The starting design was an 86-residue minibinder modelled against an asterid protein annotated as PHLOEM PROTEIN 2-LIKE A9-like, possibly a single domain of it. All structures and binding effects described here were computed, and none was measured in an experiment.

Target sequence: MWTIGGGSNLCHGSRRHIWVGRPDQPAELLQVMWLEVTGSVDNIDTSKTYEFGFKVSMTPDAFGWKDSTVQIMAKFGKRGNYVRRRINLSSIRPEGKVIEILGPLLMAKNQANSPRETLYFGMYEVWSGKWKGGLKIHQAFVRERK

Starting design: MKEYKPYLEIRKNGDEYFLILYDRETGSEVLKEKITLKEAKEIARNQLNAFKEMKAKKGVIRFDDEEFIIRYDEESIKIFEKILEE

This is the structural model for those sequences.
């Protein structure tokens, strides 16, 4: 299993949509009302199957995730349909262990000349109306599953 | 300064309510779910409370000195207020 393209360089924060990640400097959400982290990866070979997601950790003072459902979503092309997965982040131990949270598996297209497309993906919690914080986002990634 | 499409919307269609999340770059519906009136009111209250708190307290993200900027508009507020009148 390996990372595709600039996956290690794809780090996005929600001022309001995008920040340019630094590999050794995670984005820390100290307190936010809305979570929106997005990314994109160009030139994805759609004949292959992919995992995508985020490497995250919680600080000891993390709060607000118990009653919040986070959605992890992706699509190919700007006009494609999203696939999505719901997850609750309150199960992440607050002592700072870095874990991977994964979106839906991106299944290979069964086509002879599968085009290369841009994958758009993100992680959202924008509807609870609750303050939350103590989430660190270390990496966004897209990698081939084999 | 803000493009004026609501980020999150509750849309009424007859007796049905839909929660809609928009992708602000493409305008696509990222999420559209049917919800009950009770759920719509709960979400509307939460969003209105969030807007009030964001006037007094701003979101903070630490990444290379960037600051989280509050997002809301009067059209979003009116939409949620109207749901609470149902």
């Amino acid at each position: 299993m390996w990372t595709i393209g600039g996956g290690s360089n794809l780090c996005h924060g929600s001022r309001r949509h995008i920040w340019v990640g630094r590999p050794d400097q995670p984005a820390e959400l100290l307190q936010v009302m809305w979570l929106e982290v997005t990314g994109s990866v160009d030139n994805i070979d759609t004949s292959k199957t992919y995992e995508f997601g985020f490497k995250v950790s919680m600080t000891p003072d993390a709060f607000g995730w118990k009653d919040s459902t986070v959605q992890i979503m992706a699509k190919f092309g700007k006009r494609g349909n999203y696939v999505r997965r719901r997850i609750n982040l309150s199960s992440i131990r607050p002592e700072g262990k870095v874990i991977e949270i994964l979106g839906p598996l991106l299944m290979a297209k069964n086509q002879a000349n599968s085009p290369r497309e841009t994958l758009y993906f993100g992680m959202y919690e924008v509807w609870s109306g609750k303050w939350k914080g103590g989430l660190k986002i270390h990496q966004a990634f897209v990698r081939e599953r084999k | 300064m803000k493009e004026y499409k609501p980020y999150l919307e509750i849309r009424k269609n007859g007796d049905e309510y839909f929660l809609i999340l928009y992708d602000r770059e493409t305008g696509s519906e990222v999420l559209k779910e049917k919800i009950t009136l009770k759920e719509a009111k709960e979400i509307a209250r939460n969003q209105l409370n969030a807007f009030k708190e964001m006037k007094a307290k701003k979101g903070v993200i630490r990444f290379d000195d960037e600051e989280f900027i509050i997002r809301y508009d009067e059209e979003s507020i009116k939409i949620f207020e109207k749901i609470l009148e149902e």

The binder's fifth strand paired with the target's backbone through Val60 and Arg62, and Arg62 also formed a salt bridge with target Glu28. Its first helix, including Gln47, Ala50, Phe51 and Met54, covered target Met33, Trp34 and Trp131. Leu21 and Val30 met a second hydrophobic patch around target Tyr124. Each variant was built on, and compared with, the best design so far, called the template. Residues belong to the binder unless marked as the target's.

Lys2Ile, in the first strand, was predicted to be strongly beneficial and became the template. Neither side chain held a steady contact with the target, so the gain had no direct explanation. Nearby, Tyr4 and Pro6 settled against target Trp34 and Tyr4 hydrogen-bonded to target Glu36, while Tyr7 and Leu8 left target Val126. The replacement may have acted by repositioning the N-terminal segment.

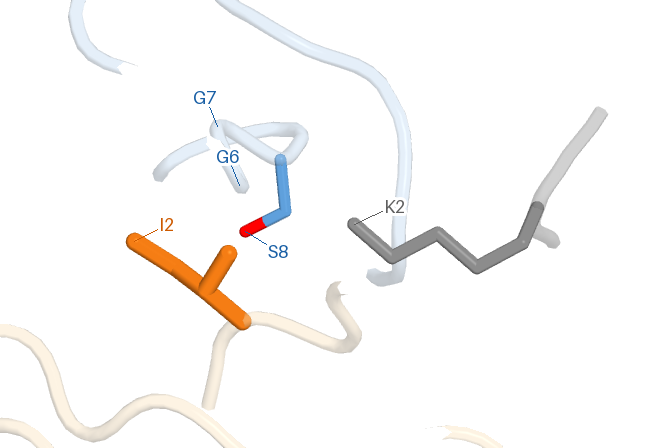
Lys2Ile near target Gly6, Gly7 and Ser8, with the earlier binder overlaid on the new pose, the old side chain gray, the new one orange and target residues blue. These views use one predicted model apiece and draw its polar contacts as dashes; a bond that most other predictions lack is treated as absent in the text.

Glu67Gln was predicted to be deleterious. This sixth-strand glutamate had only grazed target Leu30, and glutamine made no lasting contact. The Tyr4 hydrogen bond and the Pro6 contact with target Trp34 disappeared, suggesting an indirect effect.

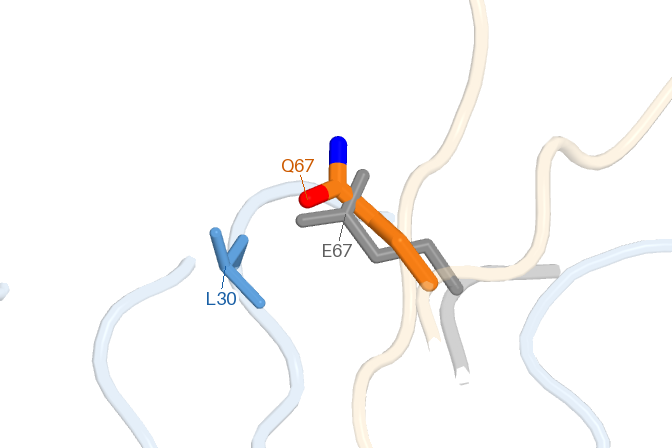
Glu67Gln beside target Leu30.

For Met54Gln/Asp64Glu/Arg71Pro, the predicted effect was strongly deleterious. In the helix, Gln54 kept methionine's contact with target Trp131 but lost target Trp34. Glu64 reached target Gln25 from its loop, and position 71 stayed clear of the target. The binder moved, and Tyr4 and Pro6 also left target Trp34. Either a polar group between the tryptophans or a proline in the sixth strand could have been responsible.

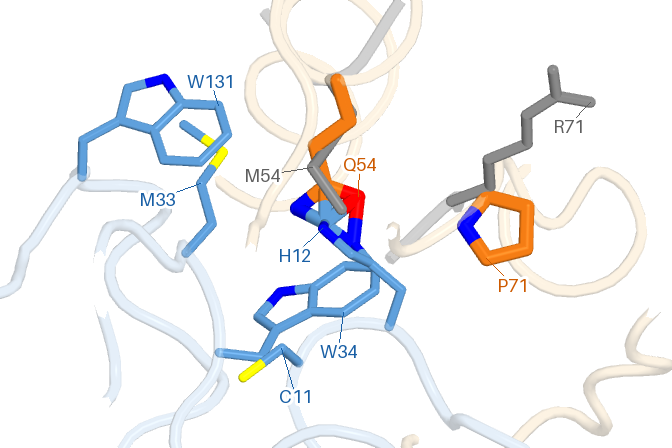
Met54Gln and Arg71Pro with target Met33, Trp34 and Trp131.

Gln47Ile alone was predicted to be strongly deleterious, leaving no reliable binding mode. From the helix, glutamine had hydrogen-bonded to target Trp34 and the backbone of target Val126. Isoleucine is branched and nonpolar, and probably could not fit this site or satisfy its polar groups.

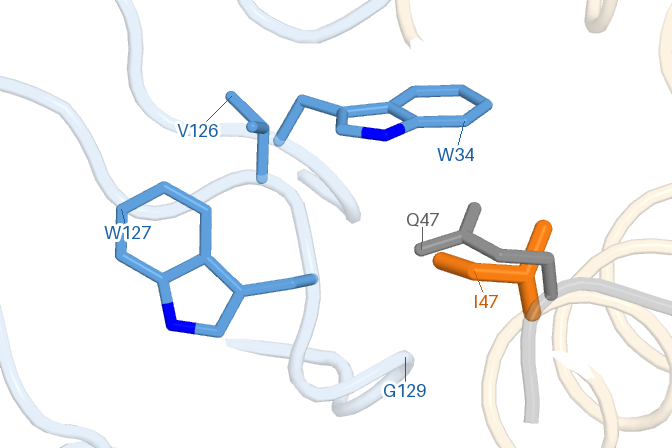
Gln47Ile among target Trp34, Val126, Trp127 and Gly129.

The loop replacements Pro6Glu/Ser28Met were predicted to be neutral and were not kept. Met28 traded serine's hydrogen bonds to target Lys75 and the target Lys78 backbone for packing against those residues and target Tyr120. Glu6 gave up target Trp34 and Val126, and gained a backbone hydrogen bond to target Glu36 while approaching its like charge. Gains and losses may have cancelled as the binder repositioned.

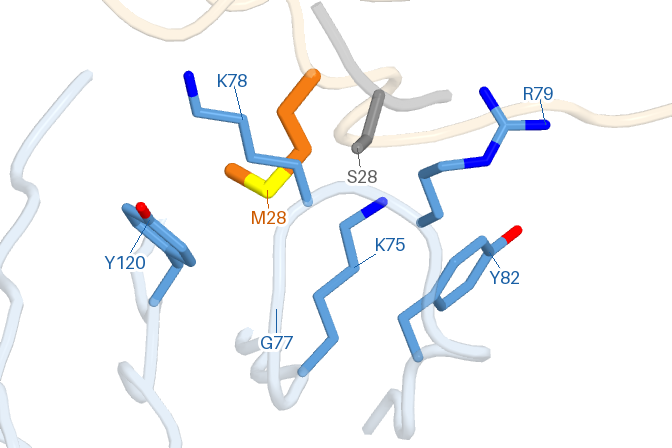
Ser28Met with target Lys75, Lys78, Tyr82 and Tyr120.

Tyr7Asp/Lys58Pro was predicted to be beneficial, and both replacements entered the template. The contacts did not explain this: Asp7, replacing a tyrosine without steady contacts, lay near the like-charged target Glu36, while Pro6 lost its packing and Gln47 its bond to target Trp34. Pro58 preserved the backbone hydrogen bond to target Gln31 and may have stiffened the loop before the pairing strand, although neither replacement was tested alone.

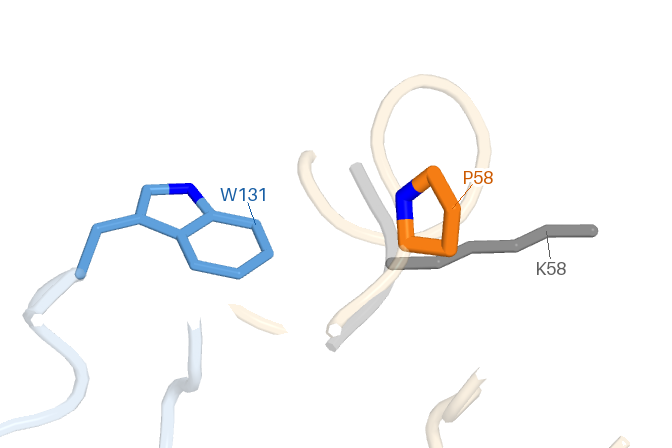
Lys58Pro near target Trp131.

A strongly deleterious effect was predicted for Leu21Ile/Gln47Arg/Arg62Leu, which could not be placed on the target with confidence. Leu21 had rested against target Tyr124 and Trp127, and Gln47 had lightly contacted target Trp34, Val126 and Trp127. Leucine at position 62 could not reproduce the salt bridge to target Glu28. Any of the three might have caused the loss.

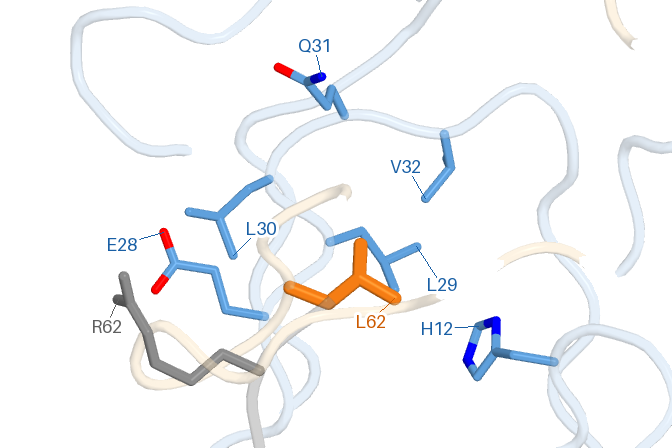
Arg62Leu overlaid on the earlier design's pose, near target Glu28, Leu29 and Leu30.

Ile2Lys/Met54Gln/Tyr72Ala was also predicted to be strongly deleterious. Position 2 lost a contact with target His17 that isoleucine made in this template, Gln54 lost target Met33, and Ala72 in the sixth strand fell short of target Trp34. Reversing the favorable Lys2Ile and again making position 54 polar were both plausible causes.

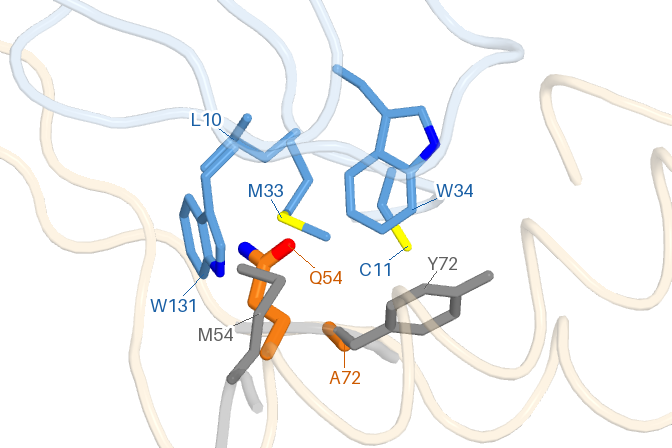
Met54Gln and Tyr72Ala with target Met33, Trp34 and Trp131.

With Tyr4Leu/Lys5Ser/Gly59Tyr, the prediction was a strongly deleterious change. Leu4 retained neither the packing against target Trp34 nor the hydrogen bond to target Glu36, and position 5 remained out of contact. Where glycine had been marginal, Tyr59 reached target Val32, Met33 and the Trp34 backbone. However, the binder was displaced and Val60 lost its packing against target Gln31, so the added bulk may have disturbed the pairing strand.

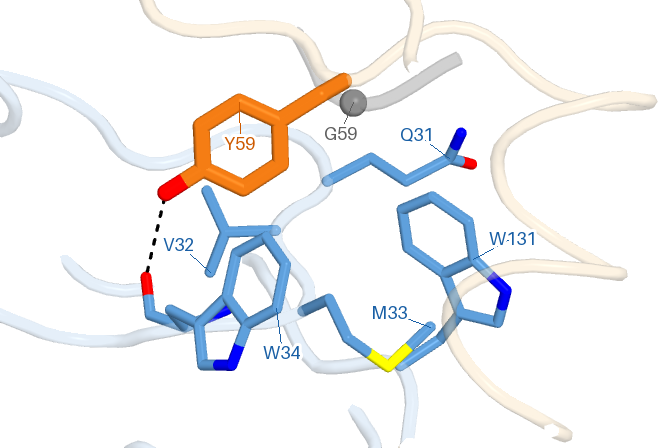
Gly59Tyr with target Gln31, Val32, Met33 and Trp34.

Ile2Glu/Glu53Lys/Ile61Phe was predicted to be strongly deleterious and yielded no dependable complex. It placed a charge at position 2, reversed the charge of the helix residue that hydrogen-bonded to target Trp131, and enlarged the strand residue lying against target Leu29. These effects could not be separated.

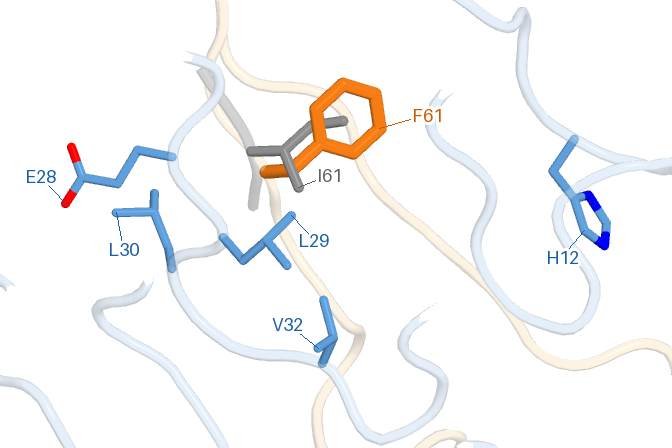
Ile61Phe near target Glu28, Leu29 and Leu30.

Tyr4His/Thr26Asp/Ile77Val came out as neutral in the predictions, and the template stood. His4 still met target Trp34 but lacked the hydrogen bond to target Glu36, suggesting that a smaller aromatic ring could partly stand in for tyrosine. In the slightly different arrangement, loop residue Asp26 kept target Lys78 but lost target Lys75 and Tyr120. Position 77, in the second helix, made no steady contact before or after.

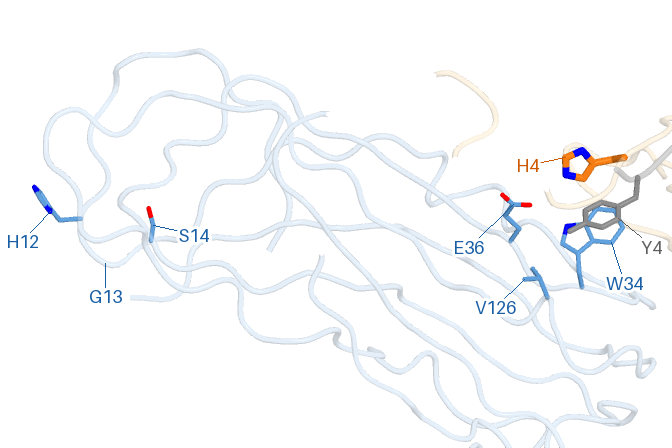
Tyr4His with target Trp34, Glu36 and Val126.

Tyr4Pro/Ala56Ile was predicted to be deleterious. Pro4 lost both of tyrosine's interactions, and the binder moved, breaking the Ser28 bond to the target Lys78 backbone. Helix position 56 engaged the target with neither side chain, making the missing aromatic ring the likelier cause.

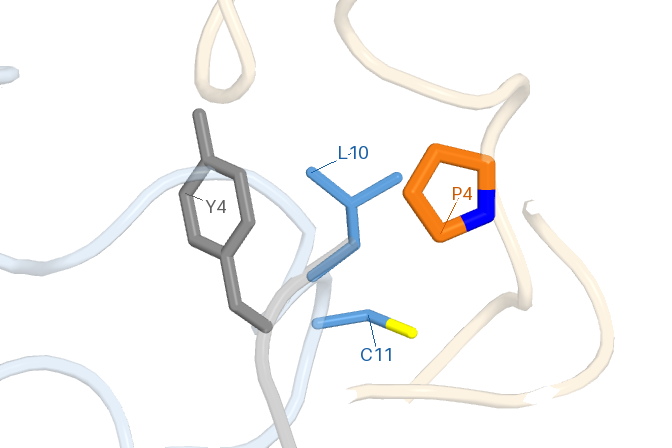
Tyr4Pro near target Leu10 and Cys11, with the earlier binder overlaid on the new pose.

The combination Ser28Asn/Ala50Phe/Arg62Asn was predicted to be strongly deleterious, with no trustworthy docked structure. Ala50 had sat against target Met33, where phenylalanine may have been too large. The variant also removed the charge that paired with target Glu28 and altered the serine that bonded to target Lys75 and Lys78, so no single cause was established.

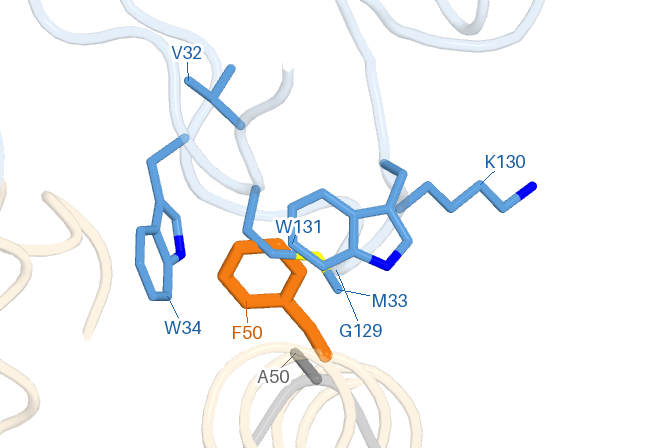
Ala50Phe overlaid on the earlier design's pose, among target Met33, Trp34, Gly129 and Trp131.

For Tyr4Pro/Pro6Ser, the predicted outcome was deleterious. Pro4 touched target Gly7 instead of target Trp34 and Glu36. Ser6, replacing a proline with no steady contact in this template, hydrogen-bonded to target Glu36. That apparently did not offset the losses, which included the Met54 contact with target Trp34.

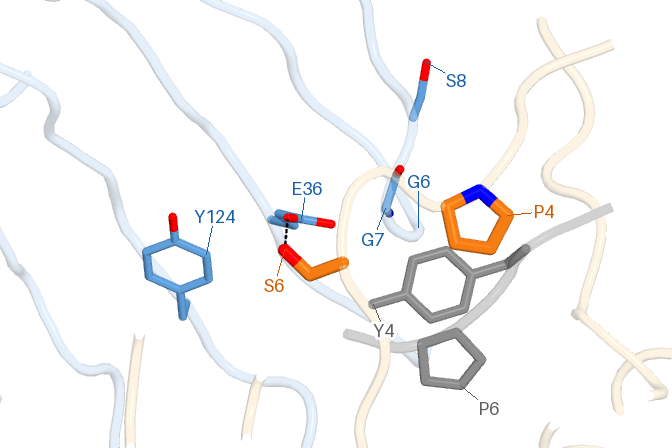
Tyr4Pro and Pro6Ser with target Gly7, Glu36 and Tyr124, with the earlier binder overlaid on the new pose.

Pro6Ser by itself was likewise predicted to be deleterious. Ser6 and Lys5 formed hydrogen bonds to target Glu36, but Tyr4 lost its own. Added polar contacts thus brought no predicted gain, perhaps because serine loosened the loop or drew it into a less favorable arrangement.

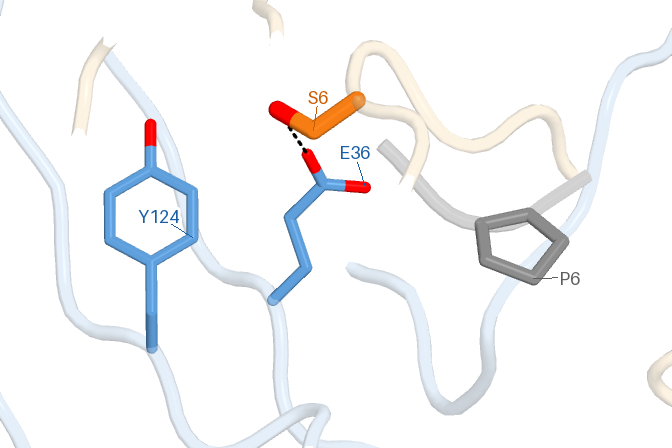
Pro6Ser with target Glu36 and Tyr124, with the earlier binder overlaid on the new pose.

Asn46Arg/Asp64Glu/Tyr72Ala was predicted to be strongly beneficial and became the template. Asn46 had only skimmed target Ser128 and Gly129, whereas the longer arginine reached from the helix to lie against target Ser128 and hydrogen-bond to the target Trp127 backbone. Glu64 remained marginal at target Gln25, Ala72 kept contact with target Trp34, and Pro6 regained target Trp34 and Val126. Arg46 offered the clearest explanation but was not isolated. Both of its companions had appeared in deleterious variants, showing that a combination's outcome need not apply to each member.

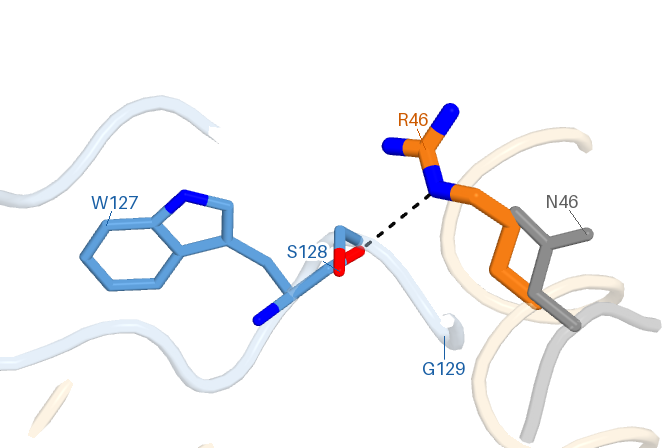
Asn46Arg with target Trp127, Ser128 and Gly129.

Arg46Thr/Glu53Tyr/Phe68Ser was predicted to be strongly deleterious, and no convincing pose emerged. Threonine was probably too short to reach the target Trp127 backbone, and Tyr53 replaced the carboxylate bonded to target Trp131. Phe68 had made no steady target contact, but may have supported the binder's own fold.

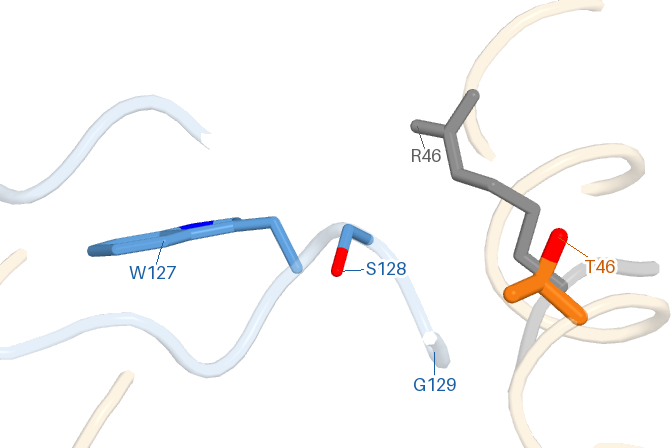
Arg46Thr near target Trp127, Ser128 and Gly129.

The single replacement Ala72Glu was predicted to be strongly deleterious. Positions 72 and 50 both lost contact with target Trp34, and Leu31 and Glu33 lost their packing and salt bridge, respectively, with target Arg84. Since both tyrosine and alanine had been able to lie against the tryptophan, a charge was probably unsuited to this hydrophobic site.

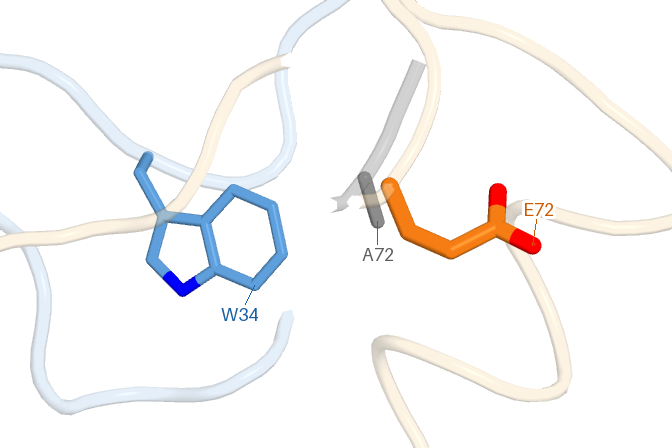
Ala72Glu beside target Trp34.

The best design overall carried Lys2Ile/Tyr7Asp/Asn46Arg/Lys58Pro/Asp64Glu/Tyr72Ala. It had a confidently modelled interface and was predicted to bind much better than the starting design.

Final design: MIEYKPDLEIRKNGDEYFLILYDRETGSEVLKEKITLKEAKEIARRQLNAFKEMKAKPGVIRFEDEEFIIRADEESIKIFEKILEE

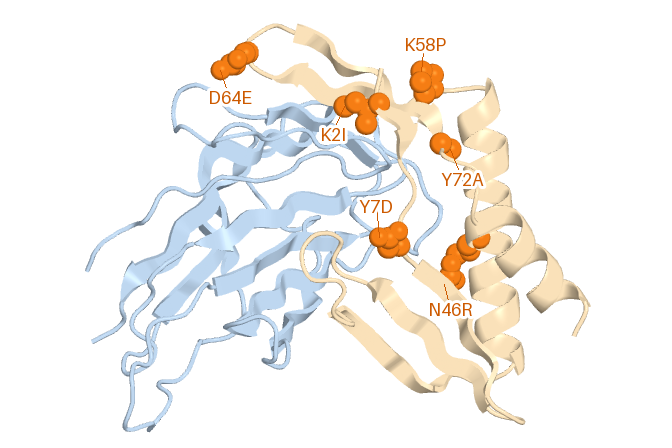
The final complex, with the target pale blue, the binder pale orange and side chains that differ from the start as orange spheres.

The predictions favored a largely nonpolar enclosure around target Trp34 and its neighbors, built from an aromatic residue at binder position 4, Pro6, a small Ala50, Phe51, Met54 and an uncharged residue at 72. Around it, they favored Gln47 and a long hydrogen-bond donor at 46 for the backbone of target Val126 and Trp127, with Glu53 facing target Trp131. The best design also retained strand pairing through Val60 and Arg62, the salt bridges to target Glu28 and Arg84, and Leu21 and Val30 against target Tyr124. Isoleucine was preferred to lysine at position 2, despite little direct contact.

The clearest replacements to avoid were isoleucine at 47 and glutamate at 72, followed by serine at 6 and glutamine at 67. With less certainty, because they were tested only in combinations, the predictions also disfavored a nonaromatic residue at 4, a polar one at 54, bulk at 50 or 59, and loss of the positive charge at 62.